Biochemist: Here are the two molecules. The target is a DUF721 domain-containing protein from a Saprospiraceae bacterium:
MRDHESKLKDLLKNFSEQGHLKGKLLNKRIEIIWKERYQSIAVYTTKVQFKDGQLAVWVSSAPLRYELNLKKVQIILQLNEALKENLIVRLDIR
The binder is an antibody Fv, with HC and LC each numbered sequentially along its own chain. Starting sequence, HC then LC:
VH: DVQLVESGGGLVQPGGSLRLSCTVSGISVSDNFMTWVRQAPGKGLEYIGYIGFDGGTNYADSVKGRFTISKDTSKNTVYLQMNSLRAEDTAVYYCARIDVILSSLGLWGQGTLVTVSS VL: DIQMTQSPSTLSASVGDRVTITCQSSQNVYSNDNLSWYQQKPGKAPKLLIYWASNLQSGVPSRFSGSGSGTEFTLTISSLQPDDFATYYCAGEFLGPRITFGQGTKLEIK

Folding the sequences together gives this model.
């Protein structure tokens, strides 16, 4: 039936669009959590990007970059706890 | 080995001024958030304020306007300038390093005593 | 105006006892878990025990543990040792940022 086939195509399109929107919302949610959770360093955070389990954070302070690299495991655990999901697998400080 | 050593404490009259120094070795004051915490005799700990990477400061309400935190990176030293001193400012003054990621004070000096009395 | 209140103010206990100290905040600490615990012995600077409410600082004995979130936190010593005689402080981080200490709990052995 054309109605049945058309509904299937609409459903698949909606899943694709929902996946794209979900990825953008997740990226923003992680950025918000980062900046709010680490209030003393939020002003030094210039960019936050999340894709495929990798979180990348750009910071404008070299001493802060060094400190963050020393504490990656602890930060990943804290952020995943705040997310209530084990989404972050790697943390890259740029 | 990291060491934080406070100095400059002593007896001072009410309304007077005193500058405390925290000389740091093993880490750079330019690379760290540094803080002052005081403890009146027989009392608990009281946060005073901090100085951050680029010299930004923050102060507790009890000392705002009277105390100033600064640093001299060439001497690797943090200062606490205390003005308009009062009897309630009598305390042991500690410097400490803030871990701004862990939100905690893992490194402390041994303290210097300031007594404000007539 | 933020208040951090510890209970009890003084605690007497024997070696081997399980002891619990509570810390209550008038407001949520930042991120609900930016709370730390310190041990201070007479004439010494405080020593960090616990950060992020429940994380043990390196070199601290495993008999120390922390729990809680938001406004209520607990430090537990599972089996009290003679070395644990001290005053204990909680400290919360709040928006600003700013740090507020509890008034302390003196733990007396015996």
């Amino acid at each position: 039936m054309r109605d049945h086939e058309s509904k299937l195509k609409d459903l698949l399109k909606n899943f694709s669009e929902q996946g794209h929107l979900k990825g953008k919302l997740l990226n923003k949610r992680i950025e918000i959590i980062w900046k709010e959770r680490y209030q003393s360093i939020a002003v030094y955070t210039t960019k936050v990007q999340f894709k495929d389990g990798q979180l990348a954070v750009w910071v404008s302070s070299a001493p802060l970059r060094y400190e963050l690299n020393l504490k990656k495991v602890q930060i990943i655990l804290q952020l995943n706890e705040a997310l209530k999901e084990n989404l972050i697998v790697r943390l890259d400080i740029r | 080995d990291v060491q934080l050593v406070e100095s400059g404490g002593g007896l001072v009259q009410p309304g007077g001024s005193l500058r405390l120094s925290c000389t740091v070795s093993g880490i750079s004051v330019s690379d760290n958030f540094m803080t002052w915490v005081r403890q009146a005799p027989g009392k608990g700990l009281e946060y005073i304020g901090y100085i951050g990477f680029d010299g930004g400061t923050n102060y507790a309400d009890s000392v705002k306007g009277r105390f100033t935190i600064s640093k001299d990176t060439s001497k690797n030293t943090v200062y606490l300038q205390m003005n308009s001193l009062r009897a309630e400012d009598t305390a042991v003054y500690y410097c400490a390093r803030i871990d701004v990621i862990l939100s905690s004070l893992g490194l402390w000096g041994q303290g210097t005593l300031v007594t404000v009395s007539s | 105006d933020i208040q951090m209140t510890q209970s009890p103010s003084t605690l007497s206990a024997s070696v081997g006892d399980r002891v619990t100290i509570t810390c209550q905040s008038s407001q949520n600490v930042y991120s609900n878990d930016n709370l730390s615990w310190y041990q201070q012995k007479p004439g010494k600077a405080p020593k960090l025990l616990i950060y992020w409410a429940s994380n043990l600082q390196s070199g601290v004995p495993s008999r120390f543990s922390g729990s809680g979130s938001g406004t209520e936190f607990t430090l537990t010593i599972s089996s009290l040792q003679p070395d644990d005689f001290a005053t204990y402080y909680c400290a919360g981080e709040f928006l600003g940022p700013r740090i507020t200490f509890g008034q302390g709990t003196k733990l007396e052995i015996k």
What does the site look like?

Structural biologist: It is a mostly helical surface with a greasy patch, Tyr44, Pro63, Leu64, Leu68 and Ile75, set among charges: Glu36, Arg37, Glu67 and Lys71. A loop runs through Gln39, Ser40 and Ile41. In the model, HC covers the greasy patch and the Glu67/Lys71 pair, while LC covers Arg37 and Gln39. All of this is computed: the structures and every change in binding are predictions, not measurements. A variant becomes the new parent sequence only if it is predicted to bind better.

Biochemist: Take asparagine in place of HC Gly52, in CDR-H2, with alanine in place of LC Ser31, in CDR-L1. Would that variant be preferred over the parent sequence?

Structural biologist: Yes, it is predicted to bind better. HC Gly52 has no steady contact, and Asn52 only grazes target Tyr44. LC Ser31 hydrogen-bonds to target Arg37, through its backbone among other contacts, whereas Ala31 touches that arginine lightly. The contacts therefore don't explain the gain, and the two mutations can't be separated. Both carry forward.

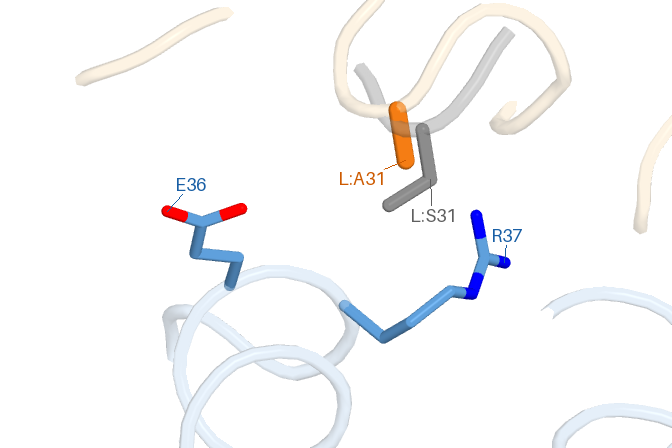
Alanine in place of LC Ser31, with the old side chain gray, the new one orange, and target residues Glu36 and Arg37 blue. Here and below, any dashes link polar atoms that lie close in one sampled model; the discussion ignores those that don't recur across predictions.

Biochemist: Next, tyrosine in place of HC Phe33, in CDR-H1, and arginine in place of HC Ile101, in CDR-H3. Does this weaken or strengthen the association?

Structural biologist: It is predicted to weaken it greatly. HC Phe33 makes only slight contact with Tyr44, but Ile101 nestles among Glu67, Leu68, Lys71 and Ile75. The variant yields no reliable pose, so its new contacts can't be read. A likely reason is that arginine brings charge into a partly greasy pocket, beside Lys71. The parent sequence stays.

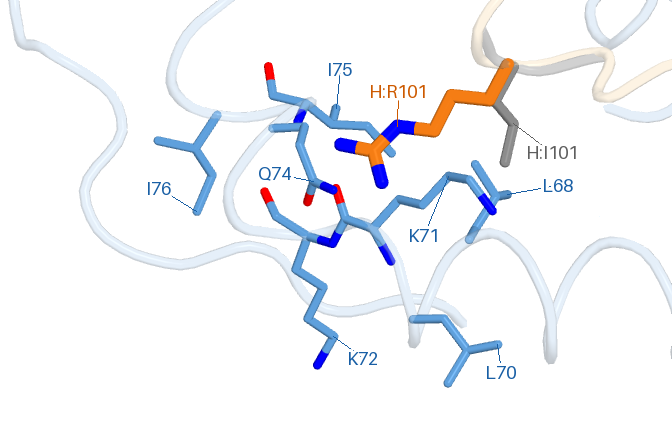
Arginine in place of HC Ile101, laid onto the earlier design's pose near target residues Leu68, Lys71 and Ile75.

Biochemist: Should arginine in place of HC Asp31, in CDR-H1, together with phenylalanine in place of LC Pro97, in CDR-L3, be avoided?

Structural biologist: Yes, predicted binding drops. In the parent sequence, HC Asp31 lies against target Pro63 and LC Pro97 against Gln39. The model can't place the variant dependably. Arginine reverses a charge and phenylalanine adds bulk, but which one does the harm is open.

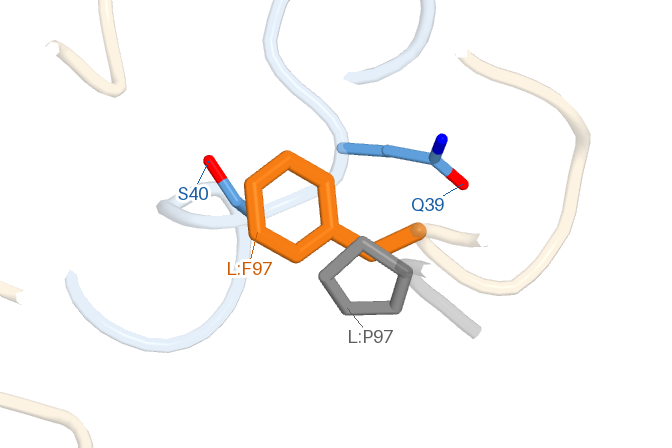
Phenylalanine in place of LC Pro97, near target residues Gln39 and Ser40.

Biochemist: What about lysine in place of LC Tyr30, in CDR-L1, and glutamate in place of LC Leu95, in CDR-L3? Is this variant preferred?

Structural biologist: No; neither is predicted to bind better. The side chain of Tyr30 hydrogen-bonds to the backbone of target Glu36 and covers Glu36, Arg37 and Gln39. Lys30 keeps only Gln39. Leu95 grazes Gln39, and Glu95 has no steady contact. Backbone hydrogen bonds from LC Phe94 and Gly96 to Gln39 also vanish. With so much lost at no predicted cost, these contacts probably contribute little.

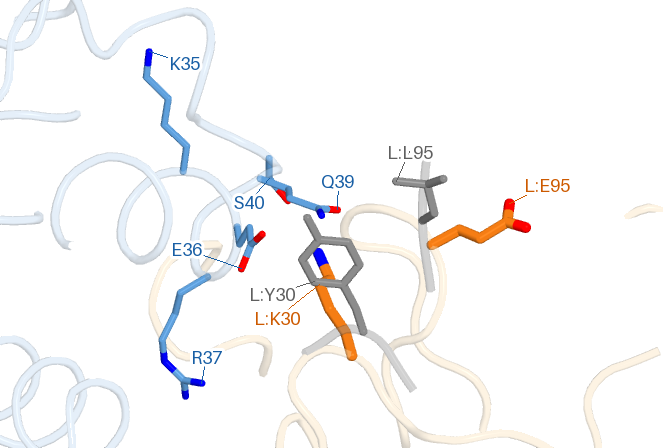
Lysine in place of LC Tyr30 and glutamate in place of LC Leu95, near target residues Glu36, Arg37 and Gln39.

Biochemist: Consider alanine in place of HC Asn52 and threonine in place of HC Ile101. Weaker or stronger?

Structural biologist: Much weaker, by prediction. Asn52 has only its light touch on Tyr44 to lose, while Ile101 has its whole pocket. Again no trustworthy pose emerges. Threonine is smaller and more polar than isoleucine, which may suit Leu68 and Ile75 poorly, though Ala52 could share the blame.

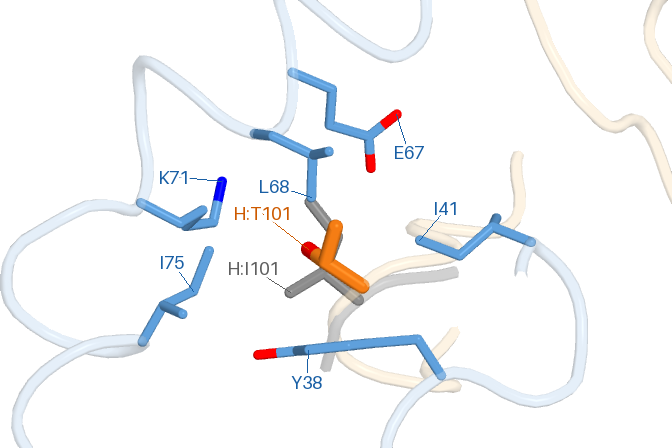
Threonine in place of HC Ile101, near target residues Glu67, Leu68, Lys71 and Ile75.

Biochemist: Should glutamate in place of LC Asp33, in CDR-L1, with tryptophan in place of LC Tyr51, in the framework, be avoided?

Structural biologist: Yes, predicted binding falls sharply. Asp33 forms a salt bridge with target Arg37, and Tyr51 brushes Gln74. The variant's pose is too uncertain to interpret. Glutamate keeps the charge but is longer, and tryptophan is bulkier than tyrosine, so size may be the problem at either position.

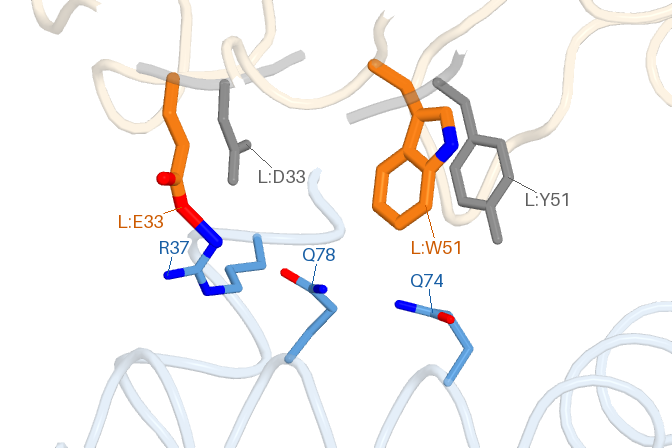
Glutamate in place of LC Asp33 and tryptophan in place of LC Tyr51, near target residues Arg37, Gln74 and Gln78.

Biochemist: Now glutamine in place of HC Asp99, in CDR-H3, and alanine in place of LC Gly96, in CDR-L3. Is it the better choice?

Structural biologist: No, the parent sequence is predicted to bind far better. HC Asp99 pairs with target Lys71, although it also sits near the like-charged Glu67. LC Gly96 offers a backbone hydrogen bond to Gln39. Glutamine has no charge, so it can't keep the salt bridge, which is a plausible cause. Ala96 may contribute, and the model gives no firm pose to settle it.

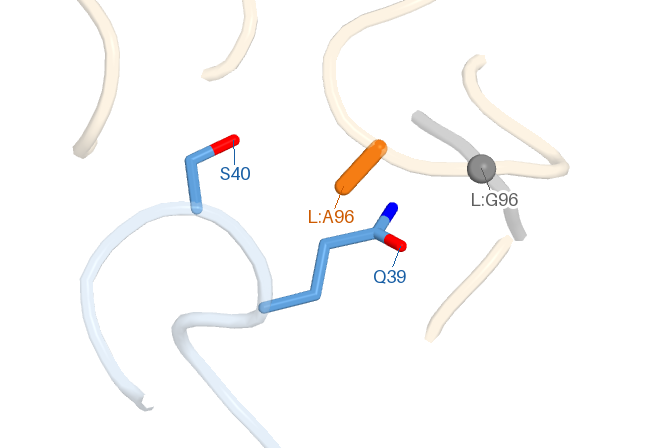
Alanine in place of LC Gly96, laid onto the earlier design's pose near target residues Gln39 and Ser40.

Biochemist: How does asparagine in place of HC Ser30, in CDR-H1, with tyrosine in place of LC Pro97, affect association?

Structural biologist: It is predicted to weaken it. HC position 30 has no steady contact before or after. Tyr97 actually gains: its side chain hydrogen-bonds to the backbone of Gln39, and it reaches Ser40 as well as Gln39. The contacts don't explain the loss, which shows that more contact need not mean better predicted binding.

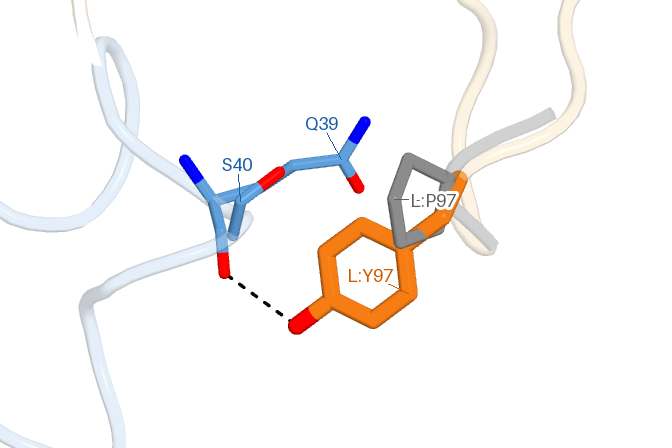
Tyrosine in place of LC Pro97, near target residues Gln39 and Ser40.

Biochemist: Try lysine in place of LC Tyr30 again, now with arginine in place of LC Ala31. Should it be avoided?

Structural biologist: Yes, binding is predicted to drop. Lys30 hydrogen-bonds to Gln39, and Arg31 settles over Glu36 and Arg37 with hydrogen bonds to the latter. The backbone bonds from LC Phe94 and Gly96 are lost again. Lys30 was neutral alongside Glu95, so suspicion falls on Arg31, perhaps because it sets positive charge against Arg37.

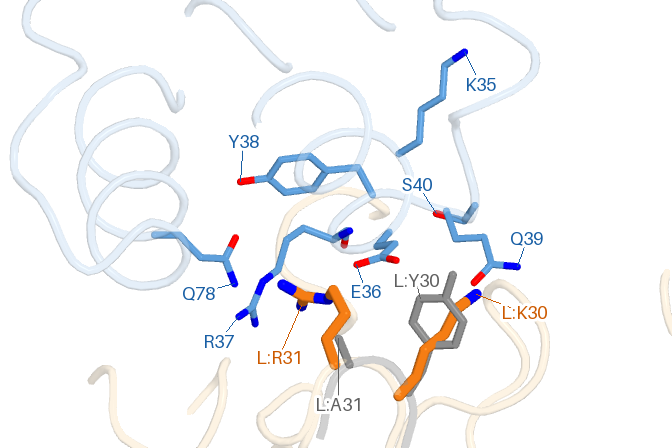
Arginine in place of LC Ala31 and lysine in place of LC Tyr30, near target residues Glu36, Arg37 and Gln39.

Biochemist: And asparagine in place of LC Tyr30, with proline in place of LC Asn32, also in CDR-L1? Would that be preferred?

Structural biologist: Neither sequence is predicted to bind better. Asn30 keeps Gln39 but gives up Glu36 and Arg37. Position 32 has no steady contact either way. LC Ala31 now rests on Arg37 and Pro97 on Ser40, which may offset the lost backbone bonds to Gln39.

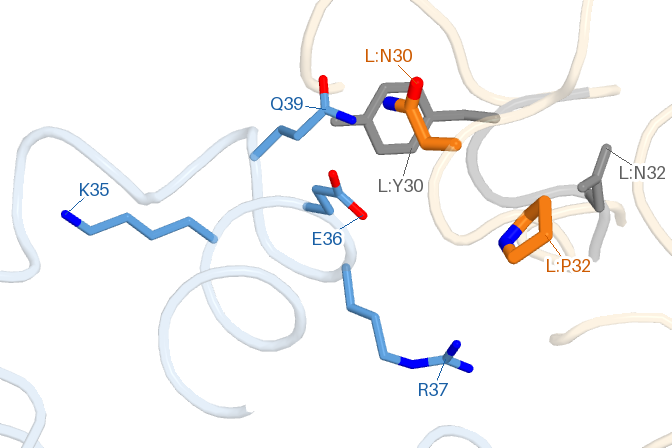
Asparagine in place of LC Tyr30 and proline in place of LC Asn32, near target residues Glu36, Arg37 and Gln39.

Biochemist: Isoleucine in place of HC Asp54, in CDR-H2, and leucine in place of LC Tyr30: weaker or stronger?

Structural biologist: Far weaker, the predictions say. HC Asp54 hydrogen-bonds to target Tyr44, and isoleucine's side chain can't. That is a reasonable suspect, since Tyr30 has tolerated other replacements, but leucine there is untested alone. The pose is again unreliable.

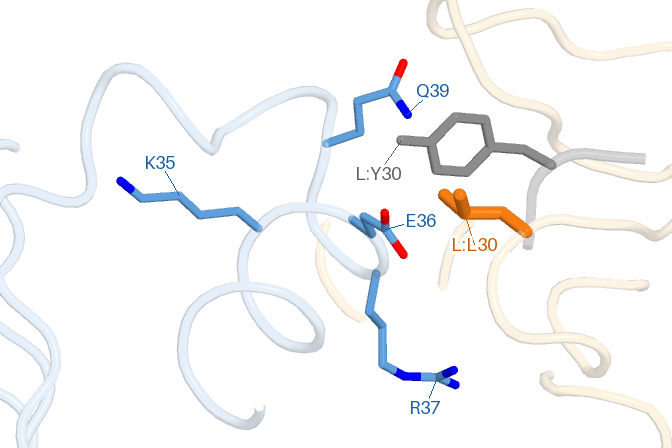
Leucine in place of LC Tyr30, near target residues Glu36, Arg37 and Gln39.

Biochemist: Should paired arginines, in place of LC Leu95 and LC Pro97, be avoided?

Structural biologist: Not necessarily; the predicted effect is neutral. Arg95 still only skims Gln39. Arg97 makes a backbone hydrogen bond to Gln39 and another hydrogen bond to Ser40. Over on HC, Ile101 also reaches Leu64, and Arg97 no longer crowds the like-charged Lys71. Polar Gln39 and Ser40 plausibly accommodate arginine, but without a predicted gain.

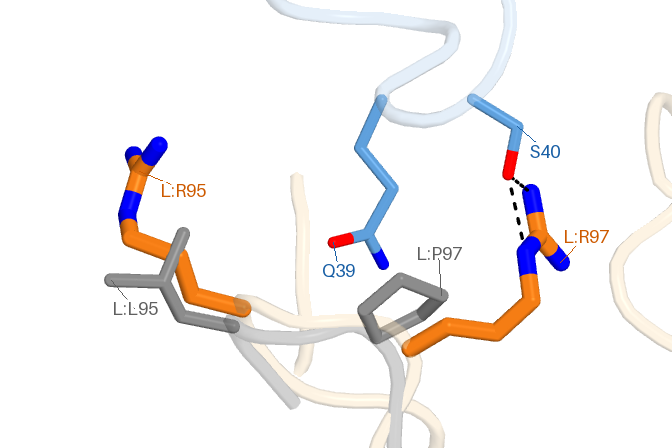
Arginine in place of LC Pro97 and of LC Leu95, near target residues Gln39 and Ser40.

Biochemist: Next is threonine in place of HC Phe53, in CDR-H2, with leucine in place of HC Ile101. Is it preferred?

Structural biologist: No, the parent sequence is predicted to bind much better. Phe53 covers target Tyr44 and Leu64, and threonine lacks its aromatic ring and bulk. Leu101 stays greasy but has a different shape. Either could be responsible, and no dependable pose helps to decide.

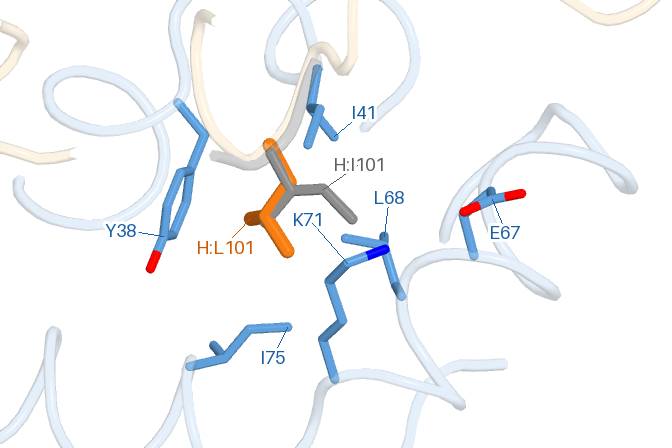
Leucine in place of HC Ile101, near target residues Glu67, Leu68, Lys71 and Ile75.

Biochemist: What does aspartate in place of HC Val100, in CDR-H3, do alongside phenylalanine in place of LC Pro97?

Structural biologist: It is predicted to weaken association severely. Val100 sits against target Ser40 and Ile41, and a charged aspartate is a poor match for Ile41. Phe97 also featured in a weaker variant earlier, but that loss was smaller, which hints that Asp100 adds harm. The modelled pose is not dependable.

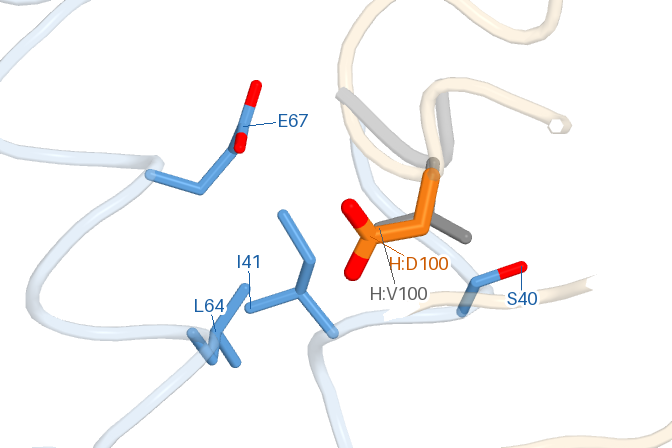
Aspartate in place of HC Val100, laid onto the earlier design's pose near target residues Ser40, Ile41 and Leu64.

Biochemist: Should glutamine in place of LC Leu95 and asparagine in place of LC Gly96 be avoided?

Structural biologist: Yes, predicted binding drops. Gln95 grazes Gln39 just as leucine does, but Asn96 loses the backbone hydrogen bond to Gln39. The bond from Phe94 and the Pro97 contact go too, while LC Arg98 gains Ser40. Position 95 has tolerated other changes, so Asn96 is the likelier culprit, perhaps through its added side chain.

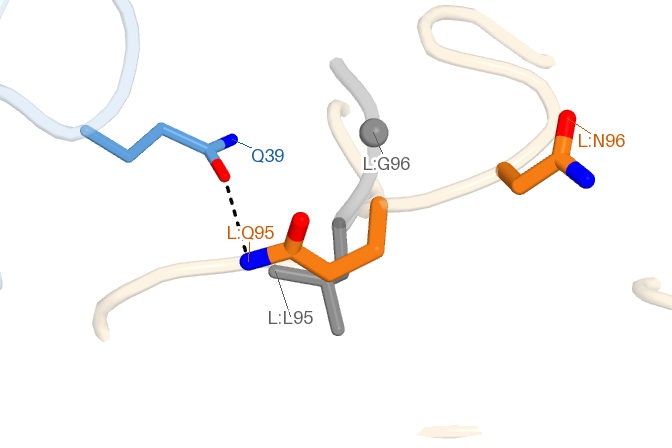
Glutamine in place of LC Leu95 and asparagine in place of LC Gly96, near target residue Gln39.

Biochemist: Then tryptophan in place of HC Phe33 and tyrosine in place of HC Phe53. Would this variant be preferred?

Structural biologist: Yes, it is predicted to bind far better. Phe33 only grazes Tyr44, whereas Trp33 lies against Ser40. Tyr53 keeps Tyr44 and Leu64 and adds Pro63. Larger aromatic side chains probably cover this patch more fully, though the pair can't be split. Both carry forward.

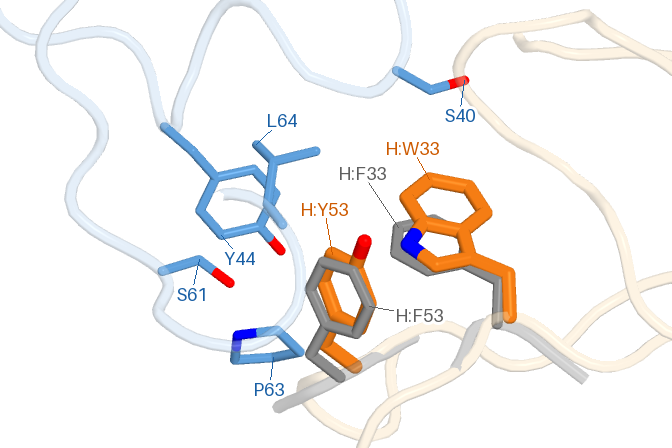
Tyrosine in place of HC Phe53 and tryptophan in place of HC Phe33, near target residues Ser40, Tyr44, Pro63 and Leu64.

Biochemist: Which sequence ends up best overall?

Structural biologist: This last one, with HC Trp33, Asn52 and Tyr53 and LC Ala31. It is predicted to bind far better than the start, and its modelled interface is moderately confident. Final sequence, HC then LC:
VH: DVQLVESGGGLVQPGGSLRLSCTVSGISVSDNWMTWVRQAPGKGLEYIGYINYDGGTNYADSVKGRFTISKDTSKNTVYLQMNSLRAEDTAVYYCARIDVILSSLGLWGQGTLVTVSS VL: DIQMTQSPSTLSASVGDRVTITCQSSQNVYANDNLSWYQQKPGKAPKLLIYWASNLQSGVPSRFSGSGSGTEFTLTISSLQPDDFATYYCAGEFLGPRITFGQGTKLEIK

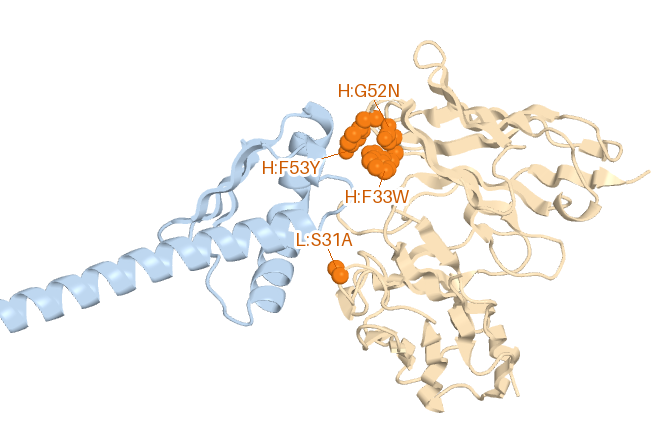
The whole final complex, with the target pale blue, the binder pale orange, and side chains that differ from the start as orange spheres.

Biochemist: So what does this target want from a binder?

Structural biologist: The predictions favor large aromatics at HC 33 and 53 over Ser40, Tyr44, Pro63 and Leu64; tryptophan and tyrosine do best as a pair. They favor isoleucine at HC 101: arginine, threonine and leucine all accompany large losses, though always with a second mutation. Keep HC Val100 greasy beside Ile41. Keep the acids, HC Asp99 for Lys71, LC Asp33 for Arg37 and HC Asp54 for Tyr44, since each replacement tried coincides with a steep predicted drop, again in pairs.

On LC, glycine at 96 looks safest near Gln39. Proline at 97 is a sound default: arginine is tolerated, while phenylalanine and tyrosine appear only in weaker variants. Position 30 is forgiving of lysine and asparagine, less clearly of leucine, and position 95 accepts glutamate or arginine. Avoid arginine at LC 31, beside Arg37, and be wary of charge or lost bulk wherever HC meets the greasy patch.